Stepwise swaps in a nanobody against a DUF385 domain-containing protein

The target was a DUF385 domain-containing protein from Natrialbaceae.

Target sequence: MSRVSSTMTRVARTVETRVVNPLVCWLLRSPFHWLASFALVLVTYRGQKSGRVYTIPIAYARADGVLVAVTPKAETIWWTNVREPTACTLHVRGNRRPAEGELIEDDAERAELLAAYAGQRRVLARLVGIDTARPTAENELAVVRFTLEDQ

Starting nanobody binder, numbered sequentially along its chain: QVQLVESGGGSAQPGGSLRLSCAVSGSIFNILAMGWFRQAPGKQRELVARILSSGRYANYADSVKGRFTISRDNGWNTVYLQSNSLKPEDSAVYYCNVEKFSLYEDRIYDYWGQGTQVTVSS

The two are predicted to dock like this:
Amino acid sequence: MSRVSSTMTRVARTVETRVVNPLVCWLLRSPFHWLASFALVLVTYRGQKSGRVYTIPIAYARADGVLVAVTPKAETIWWTNVREPTACTLHVRGNRRPAEGELIEDDAERAELLAAYAGQRRVLARLVGIDTARPTAENELAVVRFTLEDQ
Amino acid sequence: QVQLVESGGGSAQPGGSLRLSCAVSGSIFNILAMGWFRQAPGKQRELVARILSSGRYANYADSVKGRFTISRDNGWNTVYLQSNSLKPEDSAVYYCNVEKFSLYEDRIYDYWGQGTQVTVSS
Repeated sequence: MSRVSSTMTRVARTVETRVVNPLVCWLLRSPFHWLASFALVLVTYRGQKSGRVYTIPIAYARADGVLVAVTPKAETIWWTNVREPTACTLHVRGNRRPAEGELIEDDAERAELLAAYAGQRRVLARLVGIDTARPTAENELAVVRFTLEDQ
Repeated sequence: QVQLVESGGGSAQPGGSLRLSCAVSGSIFNILAMGWFRQAPGKQRELVARILSSGRYANYADSVKGRFTISRDNGWNTVYLQSNSLKPEDSAVYYCNVEKFSLYEDRIYDYWGQGTQVTVSS
């Protein structure tokens, strides 16, 4: 059971990174971005260990002037680059904006952001376990806040 | 497009202090972050400290936390690195860095100064 699930997870991640992510990146950069930009953003950031610049598509929700992303800690790595506030660029709704990404560990703020995400992204929230999560299971999720800079 | 000039390097005794300065000229639009990197002989260039364009947050390498402080002036013309409690391991060429984002590409561009030598006696 777990061995098969782990293999399927690795295959799914490979397909996501080699096929789905490039197609979504192309779409979000094209004139047709409106098909996905209501729920997806491109995040461009510098990896803390590698020093390389990465661009990834992520699902987001809006909360009081910030953008929120939620991802499983065990199945993704990008969140490790925002353990401390980190400069990045968001390509959202056709515009590139400077931003700060930060992993949120404060329980009260985390709960508020999770609720906003779950209310706006019900299917994704179920897939990552928000609707079924107990407090311990929710600690397995990375909650990242992106604050846009007004420049 | 951006020119960076470091100053303030030199020699120090262990436990001493140096204040590095970086004068920034040219176009300062689209700055994402500013900072300091260092490179010792035979080693790779490594991050020392970075301050975000908002000025509200700074990142430090673990090896310098609590000893080094990065700051900037209000006009983004000068970035400082106050280097306290210096150790021989801190000896390196220190480079000023500016990171800019592009309005037209998903890229981050780096601009570098010429470097300034810091030597801490062993």

All structures and binding effects described here were computed rather than measured.

Step 1 swapped I to L at position 108, in the binder's CDR3 loop, and predicted target engagement fell far below that of the starting baseline. I108 had packed against target T44, Y45 and V53, whereas the variant could not be placed reliably. Leucine is similar in size and hydrophobicity, so the patch may be sensitive to side-chain shape.

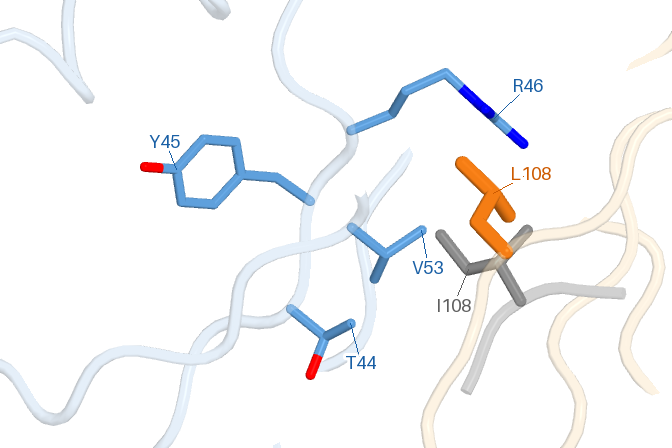
I to L at position 108 beside target T44, Y45, R46 and V53, with the old side chain gray, the new one orange and target residues blue. Here and below, any dashes link polar atoms that lie close in one sampled model; only those that persist from model to model count as bonds in the text.

Step 2, E to Y at position 105 in CDR3, gave a model suggesting much poorer binding. E105 had formed a backbone hydrogen bond with target R96, and no dependable pose remained. Tyrosine could in principle make the same bond, so that contact did not explain the loss.

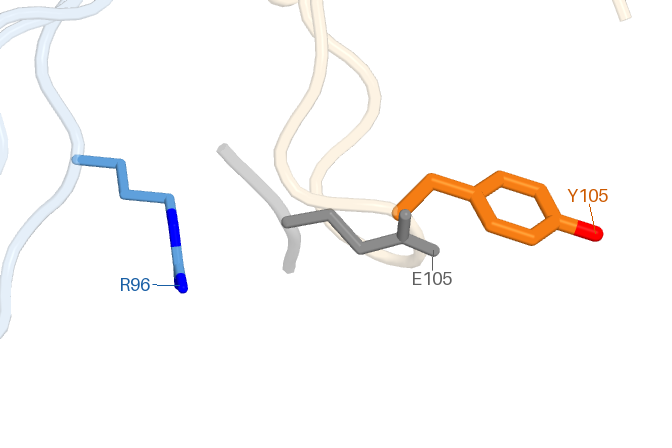
E to Y at position 105 beside target R96.

Step 3 combined R to K at position 56 in CDR2 with D to Y at position 106 in CDR3, and was predicted to weaken binding greatly. Binder R56 had only grazed target E100, while D106 had formed salt bridges with target R29 and R96 and rested against T55. The variant's placement was uncertain. Losing those bridges was a plausible cause, although this step did not separate the swaps.

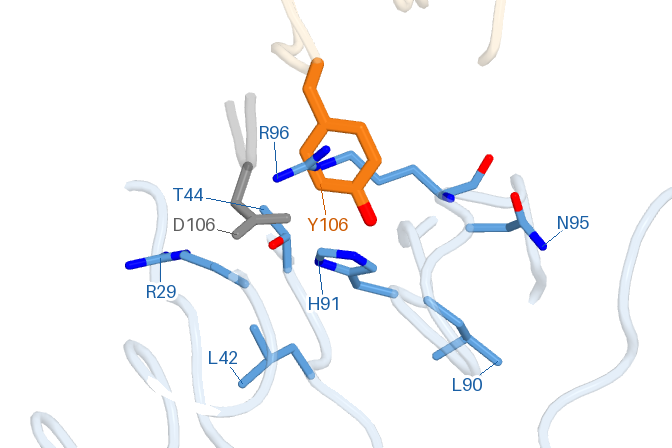
D to Y at position 106, overlaid on the baseline pose, with target residues including R29, H91 and R96.

In step 4, E to W at position 99 in CDR3 sharply reduced predicted engagement. E99 had made a salt bridge with target R46, and the variant had no well-defined bound position. A bulky, neutral ring probably could not replace that charge pairing.

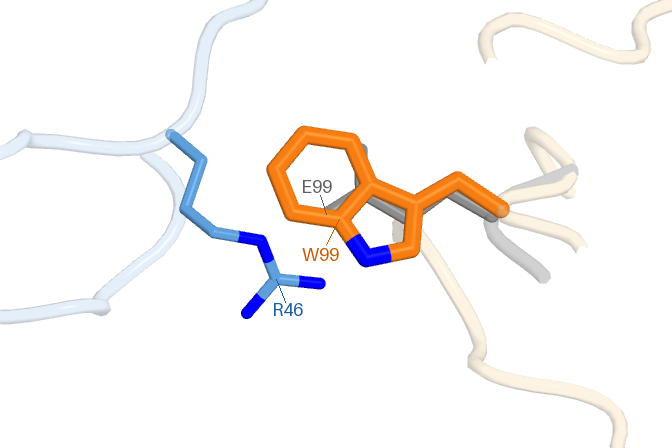
E to W at position 99 beside target R46.

Step 5 paired I to V at position 31 in CDR1 with L to R at position 52 in CDR2, and the calculation suggested far poorer binding. Binder I31 had lightly brushed target Q151, while L52 had lain against target P85 and E100. No reliable complex emerged. A long, charged arginine may have disrupted that packing, but neither swap was tested alone.

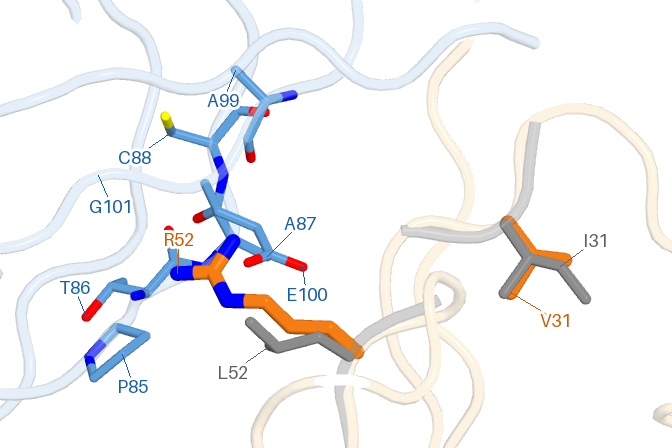
I to V at position 31 and L to R at position 52, overlaid on the baseline pose, with target residues including P85, A87 and E100.

Step 6, D to V at position 106, was predicted to weaken binding severely. Valine could not reproduce the aspartate's salt bridges with target R29 and R96, and the pose became uncertain. Changing this position alone was therefore enough for a loss like that of step 3.

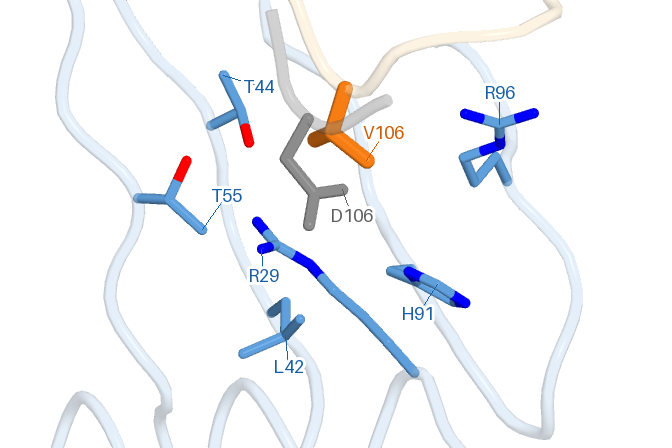
D to V at position 106 near target R29, T55, H91 and R96.

In step 7, I to N at position 108 left modelled engagement far below the baseline. Packing against target T44, Y45 and V53 gave way to an unresolved pose. A polar amide was probably a poor substitute for isoleucine's closely fitting hydrocarbon.

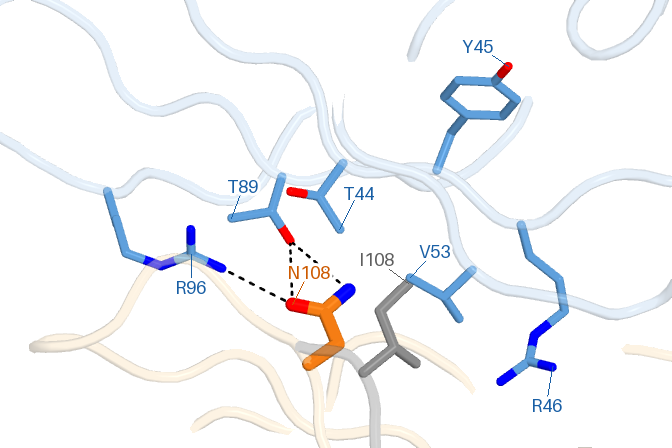
I to N at position 108 near target T44, Y45, R46 and V53.

Modelling step 8, F to W at position 101 in CDR3, suggested better binding. F101 had packed against target T89 and P98, and W101 kept both contacts while also reaching R96. Binder D106 additionally gained a backbone hydrogen bond with target T55 and a hydrogen bond with H91. The larger ring appeared to cover more of the target's strand surface, including an arginine, a common partner for tryptophan. This variant replaced the starting design as the baseline.

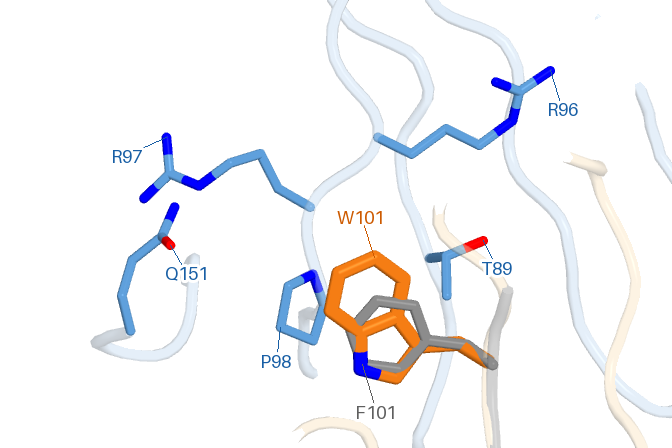
F to W at position 101 near target T89, R96 and P98.

Step 9, E to P at position 105, was predicted to weaken binding greatly against the new baseline. E105 had retained its backbone hydrogen bond with target R96, but the variant could not be positioned with confidence. Proline restricts the backbone and lacks an amide hydrogen. Because tyrosine had also fared badly, however, a shared cause such as altered loop shape or lost negative charge seemed plausible.

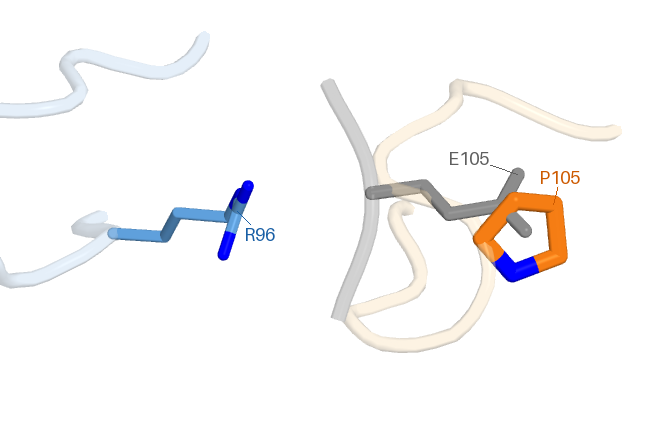
E to P at position 105, overlaid on the baseline pose, beside target R96.

In step 10, D to N at position 106 strongly reduced computed engagement. D106 had bridged target R29 and R96 and hydrogen-bonded with T55 and H91, whereas the variant lacked a trustworthy pose. Asparagine nearly preserves aspartate's shape but is neutral. Together with the tyrosine and valine results, this pointed to a need for negative charge between the two arginines.

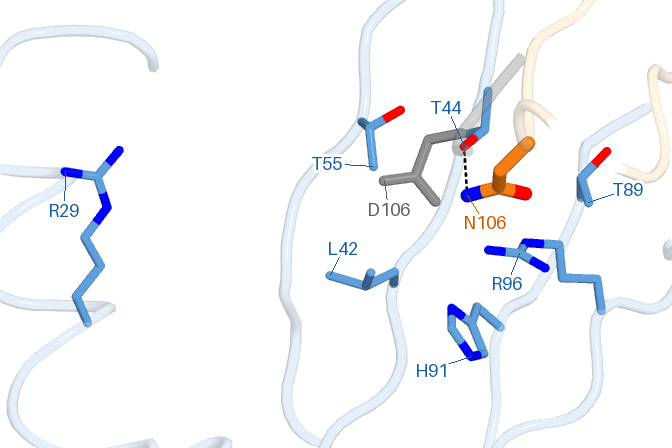
D to N at position 106 near target R29, T55, H91 and R96.

The calculation for step 11, S to N at position 102 in CDR3, suggested much poorer binding. S102 had made only marginal contact with target R96, and the variant's placement was unreliable. The contacts did not explain this, though the loop may need a small residue here.

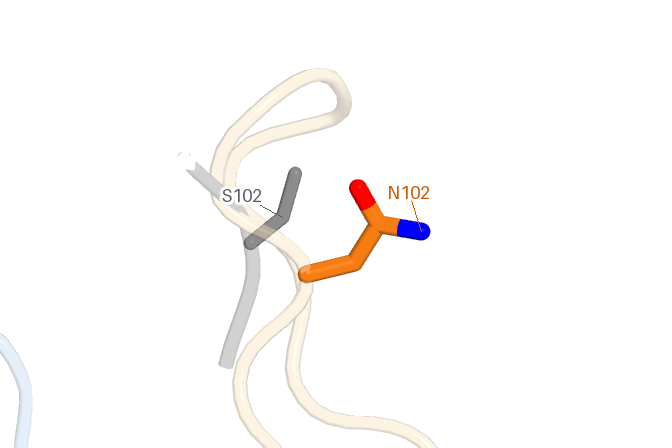
S to N at position 102, with no target residue near enough to be drawn.

Step 12, I to V at position 108, was predicted to weaken binding severely. Valine kept the branching of the isoleucine that had lain against target T44, Y45 and V53, but was one carbon smaller and gave no convincing complex. With leucine and asparagine also disfavored, the site appeared to need isoleucine's particular size and shape.

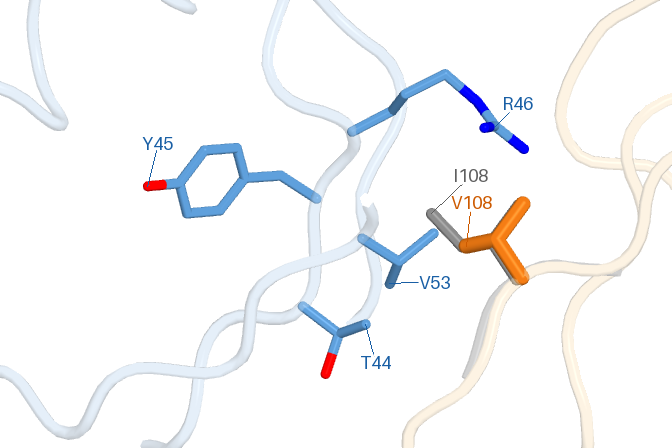
I to V at position 108 beside target T44, Y45, R46 and V53.

In step 13, R to G at position 107 in CDR3 improved predicted engagement and was carried into the baseline. R107 had only skimmed target T44, and G107 lightly touched T44 and V53. Binder D106 lost the two hydrogen bonds gained in step 8, so the contacts did not account for the improvement. Glycine may have eased the loop's turn, or removing a positive charge may have suited this arginine-rich target surface.

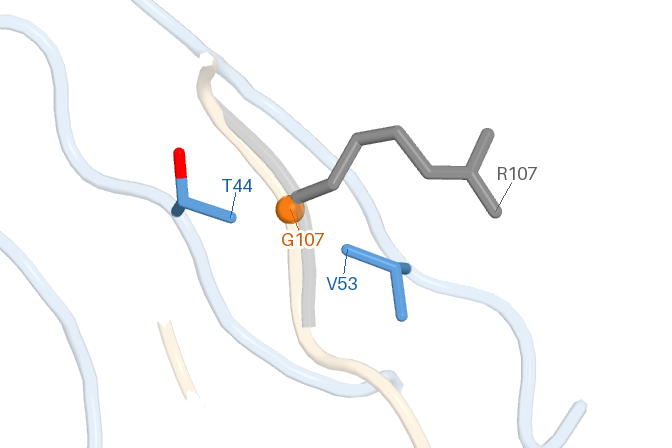
R to G at position 107 beside target T44 and V53.

Step 14 combined S to A at position 54 with Y to F at position 57, both in CDR2, and modelling suggested poorer binding. S54 had hydrogen-bonded with target E100, whereas A54 simply rested against target E149. The ring at position 57 shifted its contacts from target P85 and E100 to E84 and P85. Each swap removed a hydroxyl beside acidic residues. The lost hydrogen bond may have mattered, but neither swap was isolated, and the baseline stood.

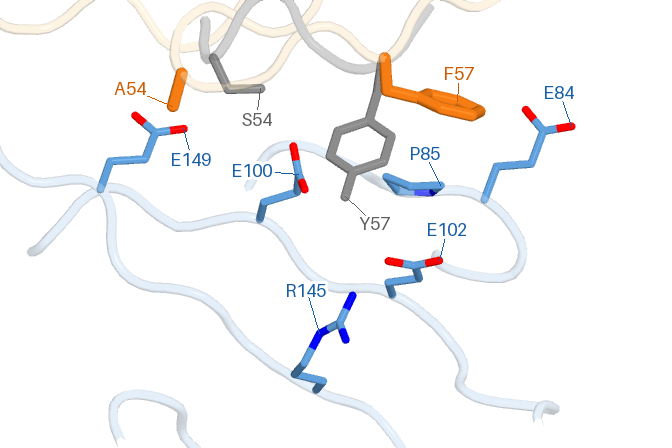
S to A at position 54 and Y to F at position 57 near target E84, P85, E100 and E149.

Step 15 paired R to K at position 56 with Y to P at position 57, and was predicted to improve binding. R56 had held no consistent contact in the baseline. K56 packed against target P85 and E100 and formed salt bridges with E100 and E102, despite approaching the target's like-charged R145. P57 gave up the tyrosine's packing against P85 and E100. Elsewhere, binder L32 gained contact with target C88, and binder N59 gained a backbone hydrogen bond with target E84. Proline may have reshaped CDR2 so that lysine could reach the acidic patch, but the benefit could be assigned only to the pair. Both swaps were kept.

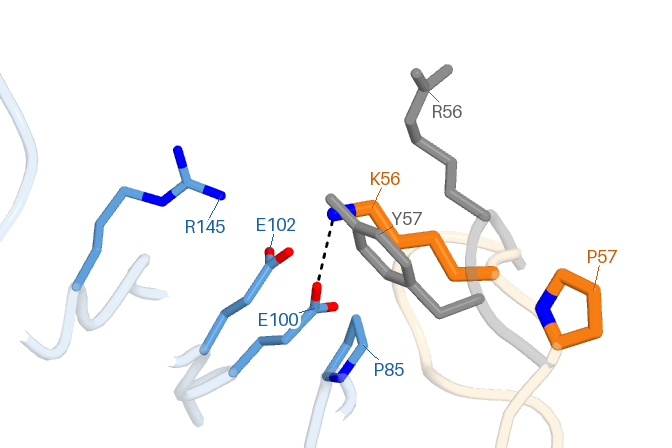
R to K at position 56 and Y to P at position 57 near target P85, E100, E102 and R145.

The best design carried K56, P57, W101 and G107. It had a confidently modelled interface and was predicted to bind far better than the starting nanobody.

Final sequence: QVQLVESGGGSAQPGGSLRLSCAVSGSIFNILAMGWFRQAPGKQRELVARILSSGKPANYADSVKGRFTISRDNGWNTVYLQSNSLKPEDSAVYYCNVEKWSLYEDGIYDYWGQGTQVTVSS

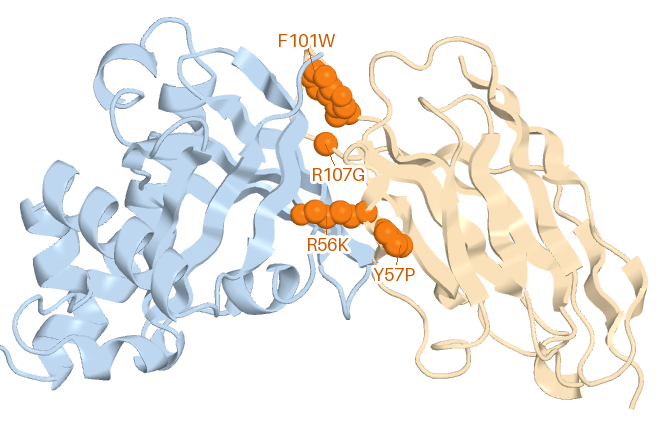
The whole final complex, with the target pale blue, the binder pale orange and side chains that differ from the start as orange spheres.

Overall, the predictions favored an acidic CDR3 facing the target's arginines, with binder D106 paired with R29 and R96, and binder E99 and D110 with R46. They also favored isoleucine at position 108 against target T44, Y45, R46 and V53, and tryptophan at 101 over target T89, R96 and P98. Binder L103 and E105 held target R96 through backbone hydrogen bonds, and glycine was preferred to arginine at 107.

Outside CDR3, the favored design packed binder L32 and L52 along the target stretch from P85 to T89. It met target E149 and E100 with binder S53 and S54, and target E100 and E102 with K56, introduced together with P57. The predictions argued against replacing the acids at binder positions 99, 105 and 106, putting asparagine at 102, or making even conservative swaps at 108. Arginine at 52 and removal of the hydroxyls at 54 and 57 were also disfavored, though only on the evidence of paired swaps.